The binder covered a stretch of β-sheet and the adjoining C-terminal helical region of UPF0237 protein HMPREF9161_00449, from Selenomonadales. On this surface, valine, isoleucine, methionine and phenylalanine side chains lay among polar and charged ones.

Target sequence: MKLVVTIVGRDQVGIVAMVSGVLAEQRVNIVNVNQNIMDSFFNMVMIAEMPDDSDIRLKELQALLREKGAAYGLEIKLQHQEIFQVMHSV

Starting minibinder, 91 residues: SEYGAYERFQSRRKAMIKAKTLKELYKAKKVMEETYRDIESKIAKKKEKLKTSGGRDGLRIAEAIDYLETNRVIAKVIIRLMERRIRKLLQ

The two are predicted to dock like this:
Amino acid sequence: MKLVVTIVGRDQVGIVAMVSGVLAEQRVNIVNVNQNIMDSFFNMVMIAEMPDDSDIRLKELQALLREKGAAYGLEIKLQHQEIFQVMHSV
Amino acid sequence: SEYGAYERFQSRRKAMIKAKTLKELYKAKKVMEETYRDIESKIAKKKEKLKTSGGRDGLRIAEAIDYLETNRVIAKVIIRLMERRIRKLLQ
């Protein structure tokens, strides 16, 4: 299953290490990373993938990343890559 | 590719953030404001479609709205930062 991960919030030490660590523990492979910092505004979008293609597993990851992000004051969201197909159909 | 729209937004975002002159900042601000309005329009349309969608299709539409809301926040913050940079250059 291919995933889109978004991280938004105030720049701080260790964001990438924390997110990468959580993803690695969950057997999620990072495929591509696009990050920007503008005047202490941190924003990052990743393409990632995992072997499991389960909506239940996706919801579990979404909740985990949200909780981990909240501990850092970050908004971390996770979506299935199929959202890009839905976005084109509009 | 399936990630074409995603890659275009990310590339555009990166290019706009690098603007430094007044001319570049005003142009980048205008483009980002248009992007923000386009995102709002897409969110509104998807929320309407979600009313008649269920199951896996409804789940993907809701996730697409979530993704678009994140891009809306990013666009709004970038606009505010461009306004701050413009004001600083006009001092």

All structures and binding outcomes here were predicted by computation, and none was measured. Binder helix 3 supplied most of the starting interface, reaching from target D53 and D55 to target M38 and D39. The binder's N-terminal loop and helix 1 lay against the sheet and target F84, while helix 2 met the target's C-terminal end. Each mutant was compared with its parent, the best design at that point.

## Mutant 1: E2P

E2P left predicted target engagement comparable to the parent's. In the binder's N-terminal loop, glutamate had grazed target Q81 and F84, and proline only grazed target F84 and H88. This exchange of marginal contacts was not kept.

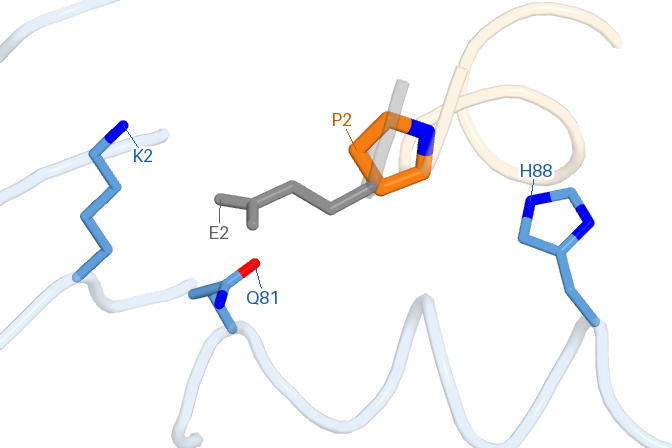
E2P near target K2, Q81 and H88, with the old side chain in gray, the new one in orange and target residues in blue. Throughout, dashed lines are the polar contacts of just the one model drawn; only those that persist from model to model count as bonds in the text.

## Mutant 2: Y3Q+T70W

Y3Q+T70W was predicted to make a far worse binder. The binder's loop residue Y3 had rested against target I47, Q81 and F84, while T70 on helix 3 touched target T6 and hydrogen-bonded to target K77. The mutant could not be placed reliably. Losing the tyrosine ring or crowding the sheet with tryptophan could each have been responsible.

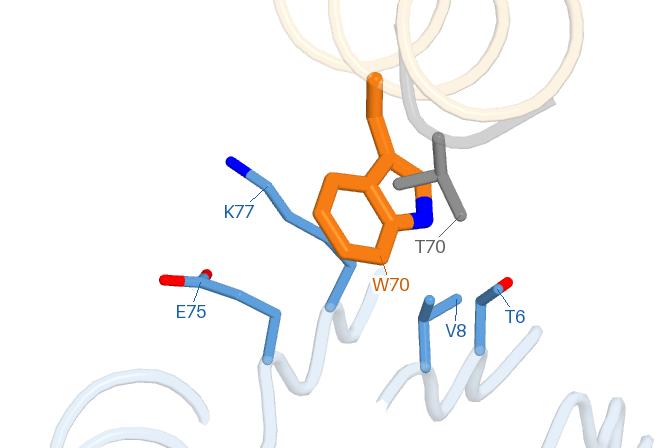
T70W with target T6, V8, E75 and K77.

## Mutant 3: K14R

K14R amounted to a neutral substitution for modelled binding. Either basic side chain on helix 1 only brushed target N34 and N36. Elsewhere, binder R84 gained a salt bridge to target D39 and binder I61 lost contact with target V86. The parent stayed.

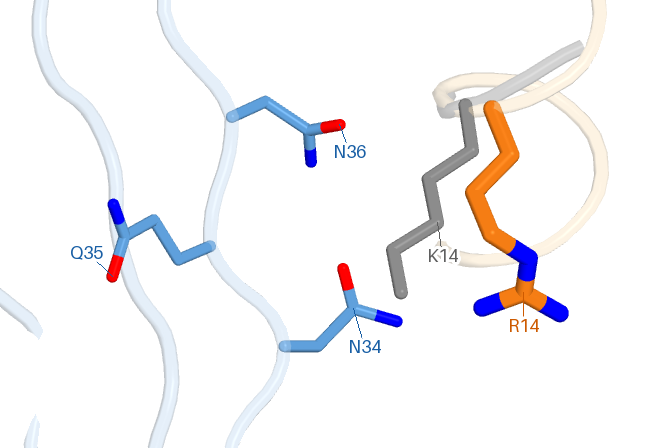
K14R beside target N34, Q35 and N36.

## Mutant 4: L68V+T70Y

With L68V+T70Y, binding was expected to fall far below the parent's. On helix 3, L68 had leaned on target M87, and T70 had met target T6 and K77. No dependable pose emerged. Another large loss with an aromatic at position 70 suggested limited room there, although shortening L68 may also have mattered.

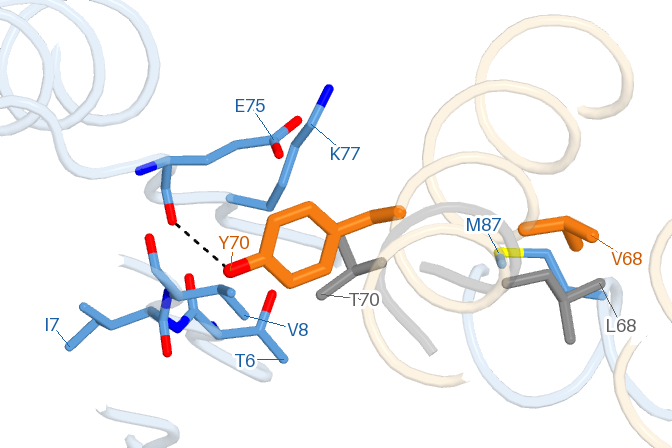
L68V+T70Y with target T6, V8, K77 and M87.

## Mutant 5: D66L

Computed affinity after D66L turned out much lower. The helix 3 aspartate had lain against target K77, and with leucine the binder had no convincing placement. A carboxylate beside that lysine probably offered charge complementarity that a hydrocarbon of similar size could not.

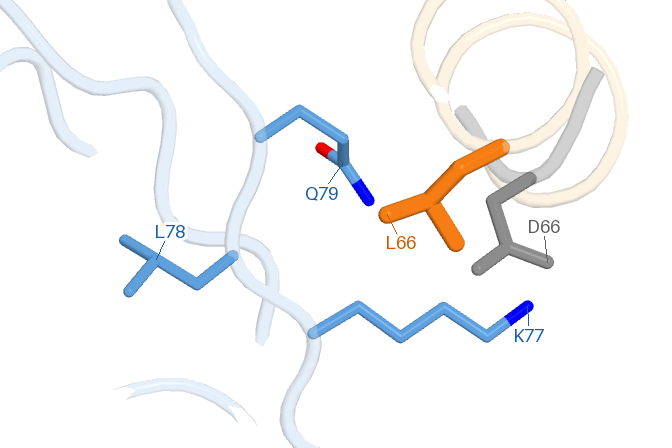
D66L laid onto the parent's pose, near target K77, L78 and Q79.

## Mutant 6: A64G

A64G was flagged in prediction as far looser than the parent. The alanine methyl on helix 3 had sat against target I83, and the glycine mutant's pose was uncertain. Glycine both removes that methyl and favors helices less, so packing, helix stability or both may have suffered.

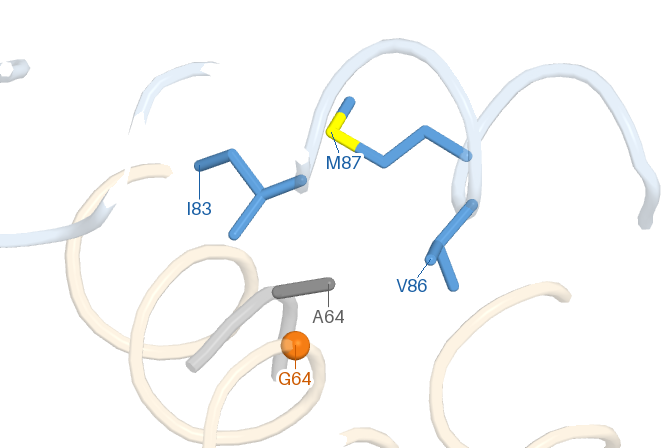
A64G laid onto the parent's pose, near target I83, V86 and M87.

## Mutant 7: K49T

Modelled engagement with K49T was much like the parent's. The helix 2 lysine had just reached target S89, and threonine made no lasting contact. Little seemed to depend on this peripheral position, and lysine was retained.

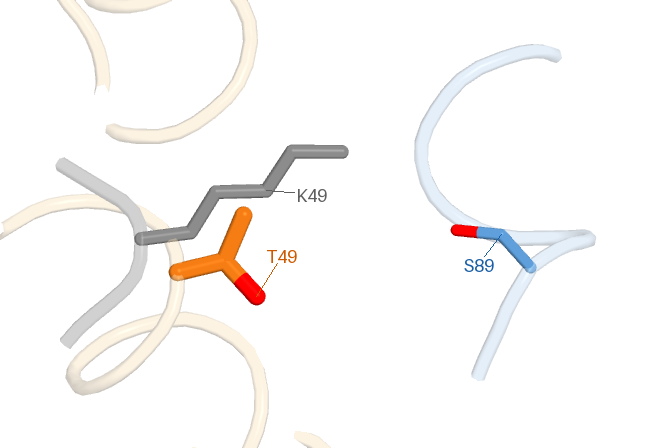
K49T near target S89.

## Mutant 8: K46L

K46L gave a far better predicted binder. On helix 2, lysine had hydrogen-bonded to the backbone of target V86 and touched target M87. Leucine instead settled against target V90, a nonpolar partner. Binder K42 also engaged that valine and bonded to the backbone of target M87 and V90. This hold on the C-terminus apparently outweighed contacts lost with target N36, D39 and V86, and the mutant became the parent.

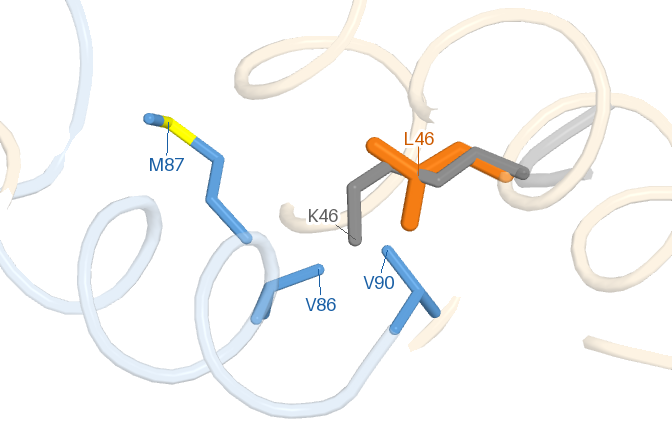
K46L with target V86, M87 and V90.

## Mutant 9: E2P

On the K46L parent, E2P was an upgrade to predicted binding and was carried forward. Glutamate had contacted target Q85, whereas proline lay against target F84, Q85 and H88. Binder I17 also regained target N36. Since the same substitution had been neutral earlier, K46L may have shifted the fit enough for the proline ring to pack properly.

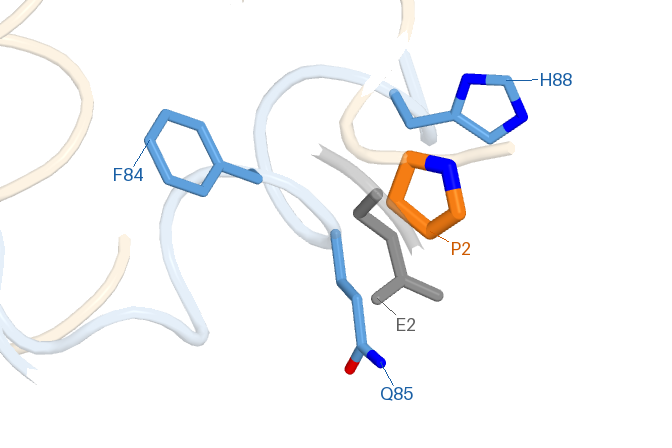
E2P with target F84, Q85 and H88.

## Mutant 10: Y6L+R13I

With Y6L+R13I, binding was expected to increase, and both helix 1 substitutions entered the parent. Tyrosine had covered target V45, I47 and F84; leucine exchanged I47 for target V4 within the same nonpolar patch. Position 13 traded a hydrogen bond to target N43 for packing against target N36. Binder Q10 and D66 also gained hydrogen bonds, to target N36 and Q79 respectively. Smaller side chains may have let the helix seat better, but neither substitution could be credited alone.

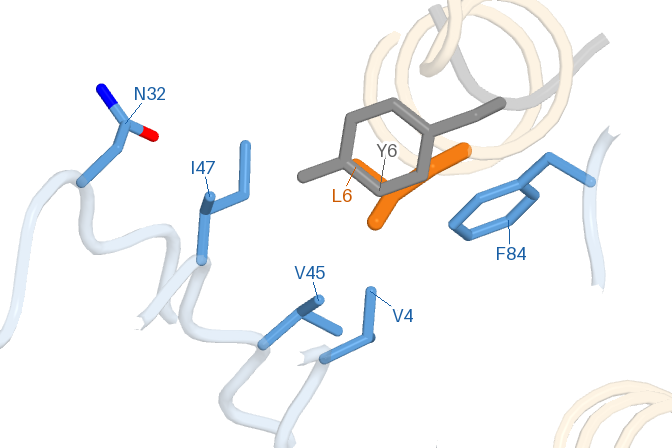
Y6L among target V4, V45, I47 and F84.

## Mutant 11: I17A+V31A

Predicted affinity following I17A+V31A was essentially unchanged, and the pair was not adopted. I17 on helix 1 had rested on target N36 and M38, while alanine only skimmed the methionine. Position 31 on helix 2 had no stable target contact in either form. The isoleucine seemed dispensable, though a new hydrogen bond from binder Q10 to target N43 may have compensated.

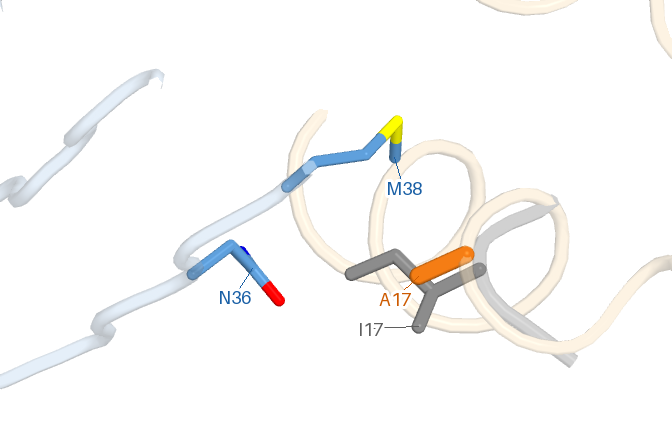
I17A beside target N36 and M38.

## Mutant 12: L6Y+D66L

L6Y+D66L was computed to bind far more loosely than the parent. Binder L6 had occupied the patch of target V4, V45 and F84, and binder D66 had formed a salt bridge with target K77 and a hydrogen bond to target Q79. The mutant took a different pose, with its Y6 at target Q79 and its L66 against target T6, V8 and N43. D66L was the likelier cause, having been damaging alone.

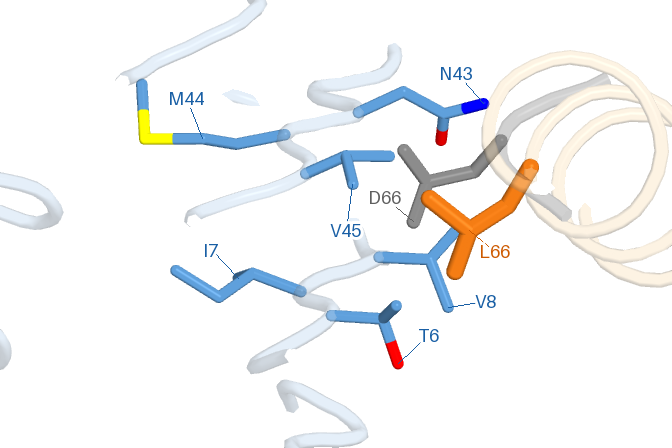
D66L with the parent laid onto the new pose, near target T6, V8, N43 and V45.

## Mutant 13: M16A

M16A improved predicted engagement and was carried forward. The helix 1 methionine had made no consistent target contact, and alanine scarcely reached target M38. Elsewhere, binder I78 gained packing with target F41 and binder R85 with target M38, while some contacts with target V4, T6 and K77 were lost. Local contacts did not explain the gain, which may have come from the helices settling differently.

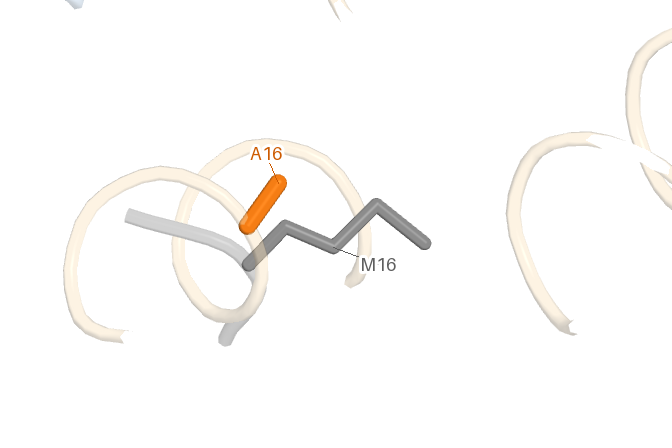
M16A, with no target residue close enough to be drawn.

## Mutant 14: L6R+L81Y

L6R+L81Y was modelled as a much worse binder. Arginine kept leucine's contacts with target V45 and F84 and added target I47. On helix 3, tyrosine kept target M38 and added target D39, but binder I78 and R85 lost their recently gained packing. Placing a charge in a nonpolar patch was a plausible cost, although the tyrosine's share remained unresolved.

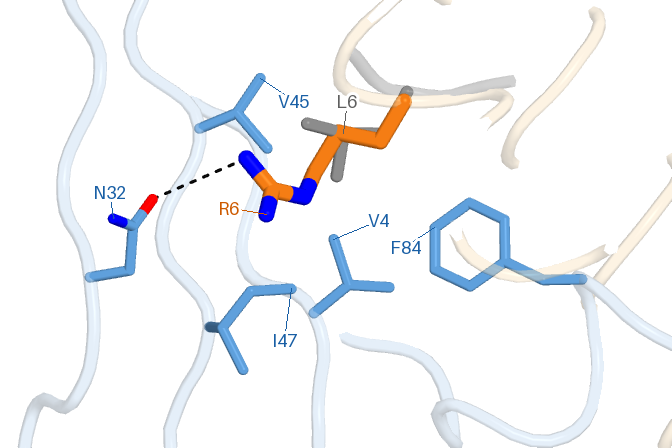
L6R among target V4, V45, I47 and F84.

## Mutant 15: K14Q

K14Q counted as neutral for predicted binding and was not kept. In this parent, the helix 1 lysine hydrogen-bonded to target N34, N36 and the backbone of Q35, and glutamine retained only the bond to N36. Such surface bonds probably added little because water competes for them.

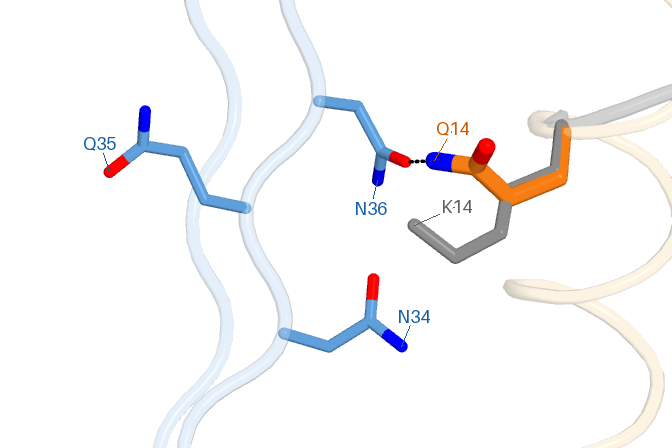
K14Q beside target N34, Q35 and N36.

## Mutant 16: L6E

With L6E, binding was expected to decrease. Glutamate touched target V45 and F84 just as leucine had, while binder I78 and R85 again lost packing on target F41 and M38. This single substitution supported the inference that charge suited position 6 poorly, since nonpolar neighbors cannot replace the water a carboxylate gives up.

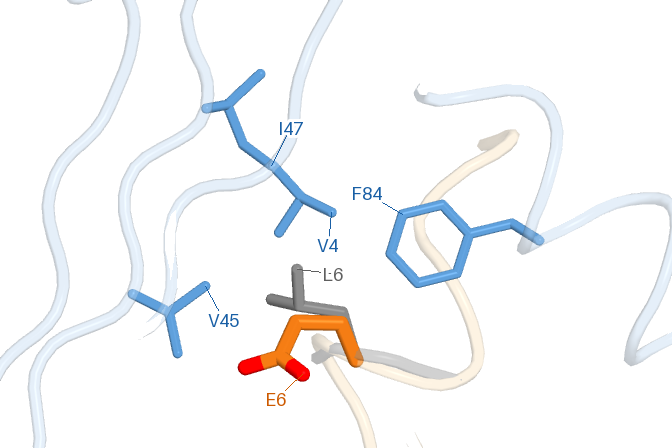
L6E among target V4, V45, I47 and F84.

## Mutant 17: L68P+I74A

Modelled affinity after L68P+I74A came out far lower. Proline lost the contact that leucine had made with target M87. Isoleucine had spanned target V8 and F41, but alanine reached only the latter. Proline may also have distorted helix 3, and that effect could not be separated from the lost nonpolar packing.

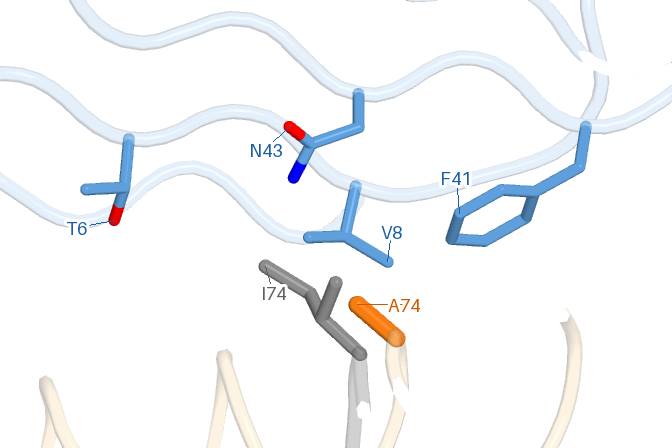
I74A with target T6, V8, F41 and N43.

## Mutant 18: Y3F

Y3F was predicted to be practically indistinguishable from the parent, which was retained. Phenylalanine in the binder's loop preserved the packing on target I47, Q81 and F84 and also reached target K2. The ring appeared sufficient without its hydroxyl.

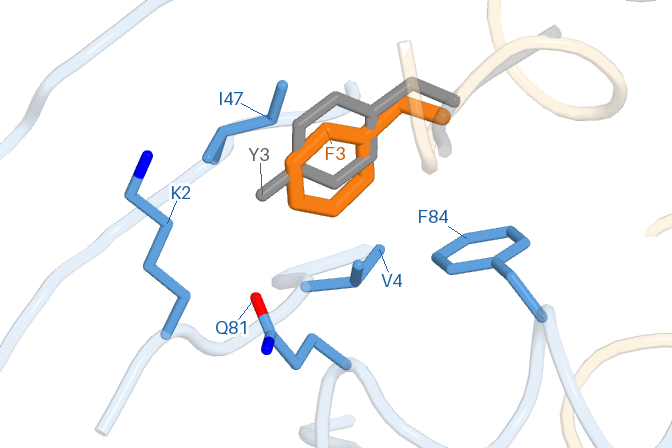
Y3F with target K2, I47, Q81 and F84.

## What the target wanted from a binder

The best design overall was mutant 13, which carried E2P+Y6L+R13I+M16A+K46L. It had a confidently modelled interface and was predicted to bind far better than the start.

Final sequence: SPYGALERFQSRIKAAIKAKTLKELYKAKKVMEETYRDIESKIAKLKEKLKTSGGRDGLRIAEAIDYLETNRVIAKVIIRLMERRIRKLLQ

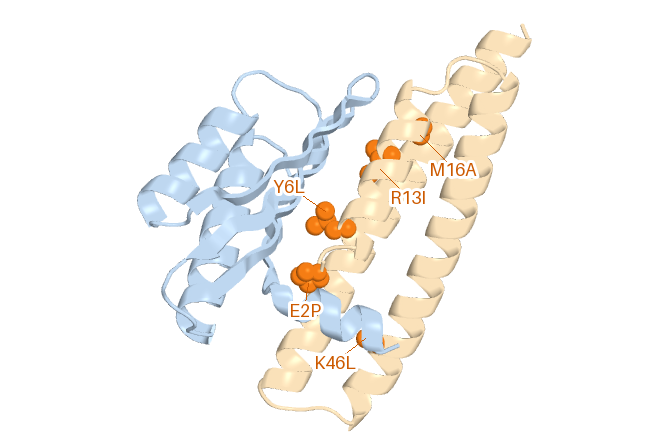
The whole final complex, with the target in pale blue, the binder in pale orange and side chains that differ from the start as orange spheres.

The predictions favored an intact helix 3 with a small A64 against target I83 and an acidic D66 beside target K77 and Q79, both supported by single substitutions. Binder Y67, L68, I74, I78 and L81 covered the nonpolar surface from target M87 to F41 and M38, though their individual contributions were not isolated. Binder R56, R60 and R85 paired with acidic target residues at either end and were never varied.

Outside that helix, the largest predicted gain came from leucine at binder position 46, against target V90. Once it was present, proline was favored at position 2. Around target F84, either tyrosine or phenylalanine served at binder position 3, and leucine at position 6 did well together with isoleucine at 13. Alanine was preferred to methionine at 16, while positions 14, 17, 31 and 49 tolerated the substitutions tried.

The predictions argued against glycine at binder position 64, leucine at 66 and glutamate at 6. On the less direct evidence of paired substitutions, they also disfavored arginine at 6, large aromatics at 70, proline at 68, and trimming the side chains at 3, 68 or 74.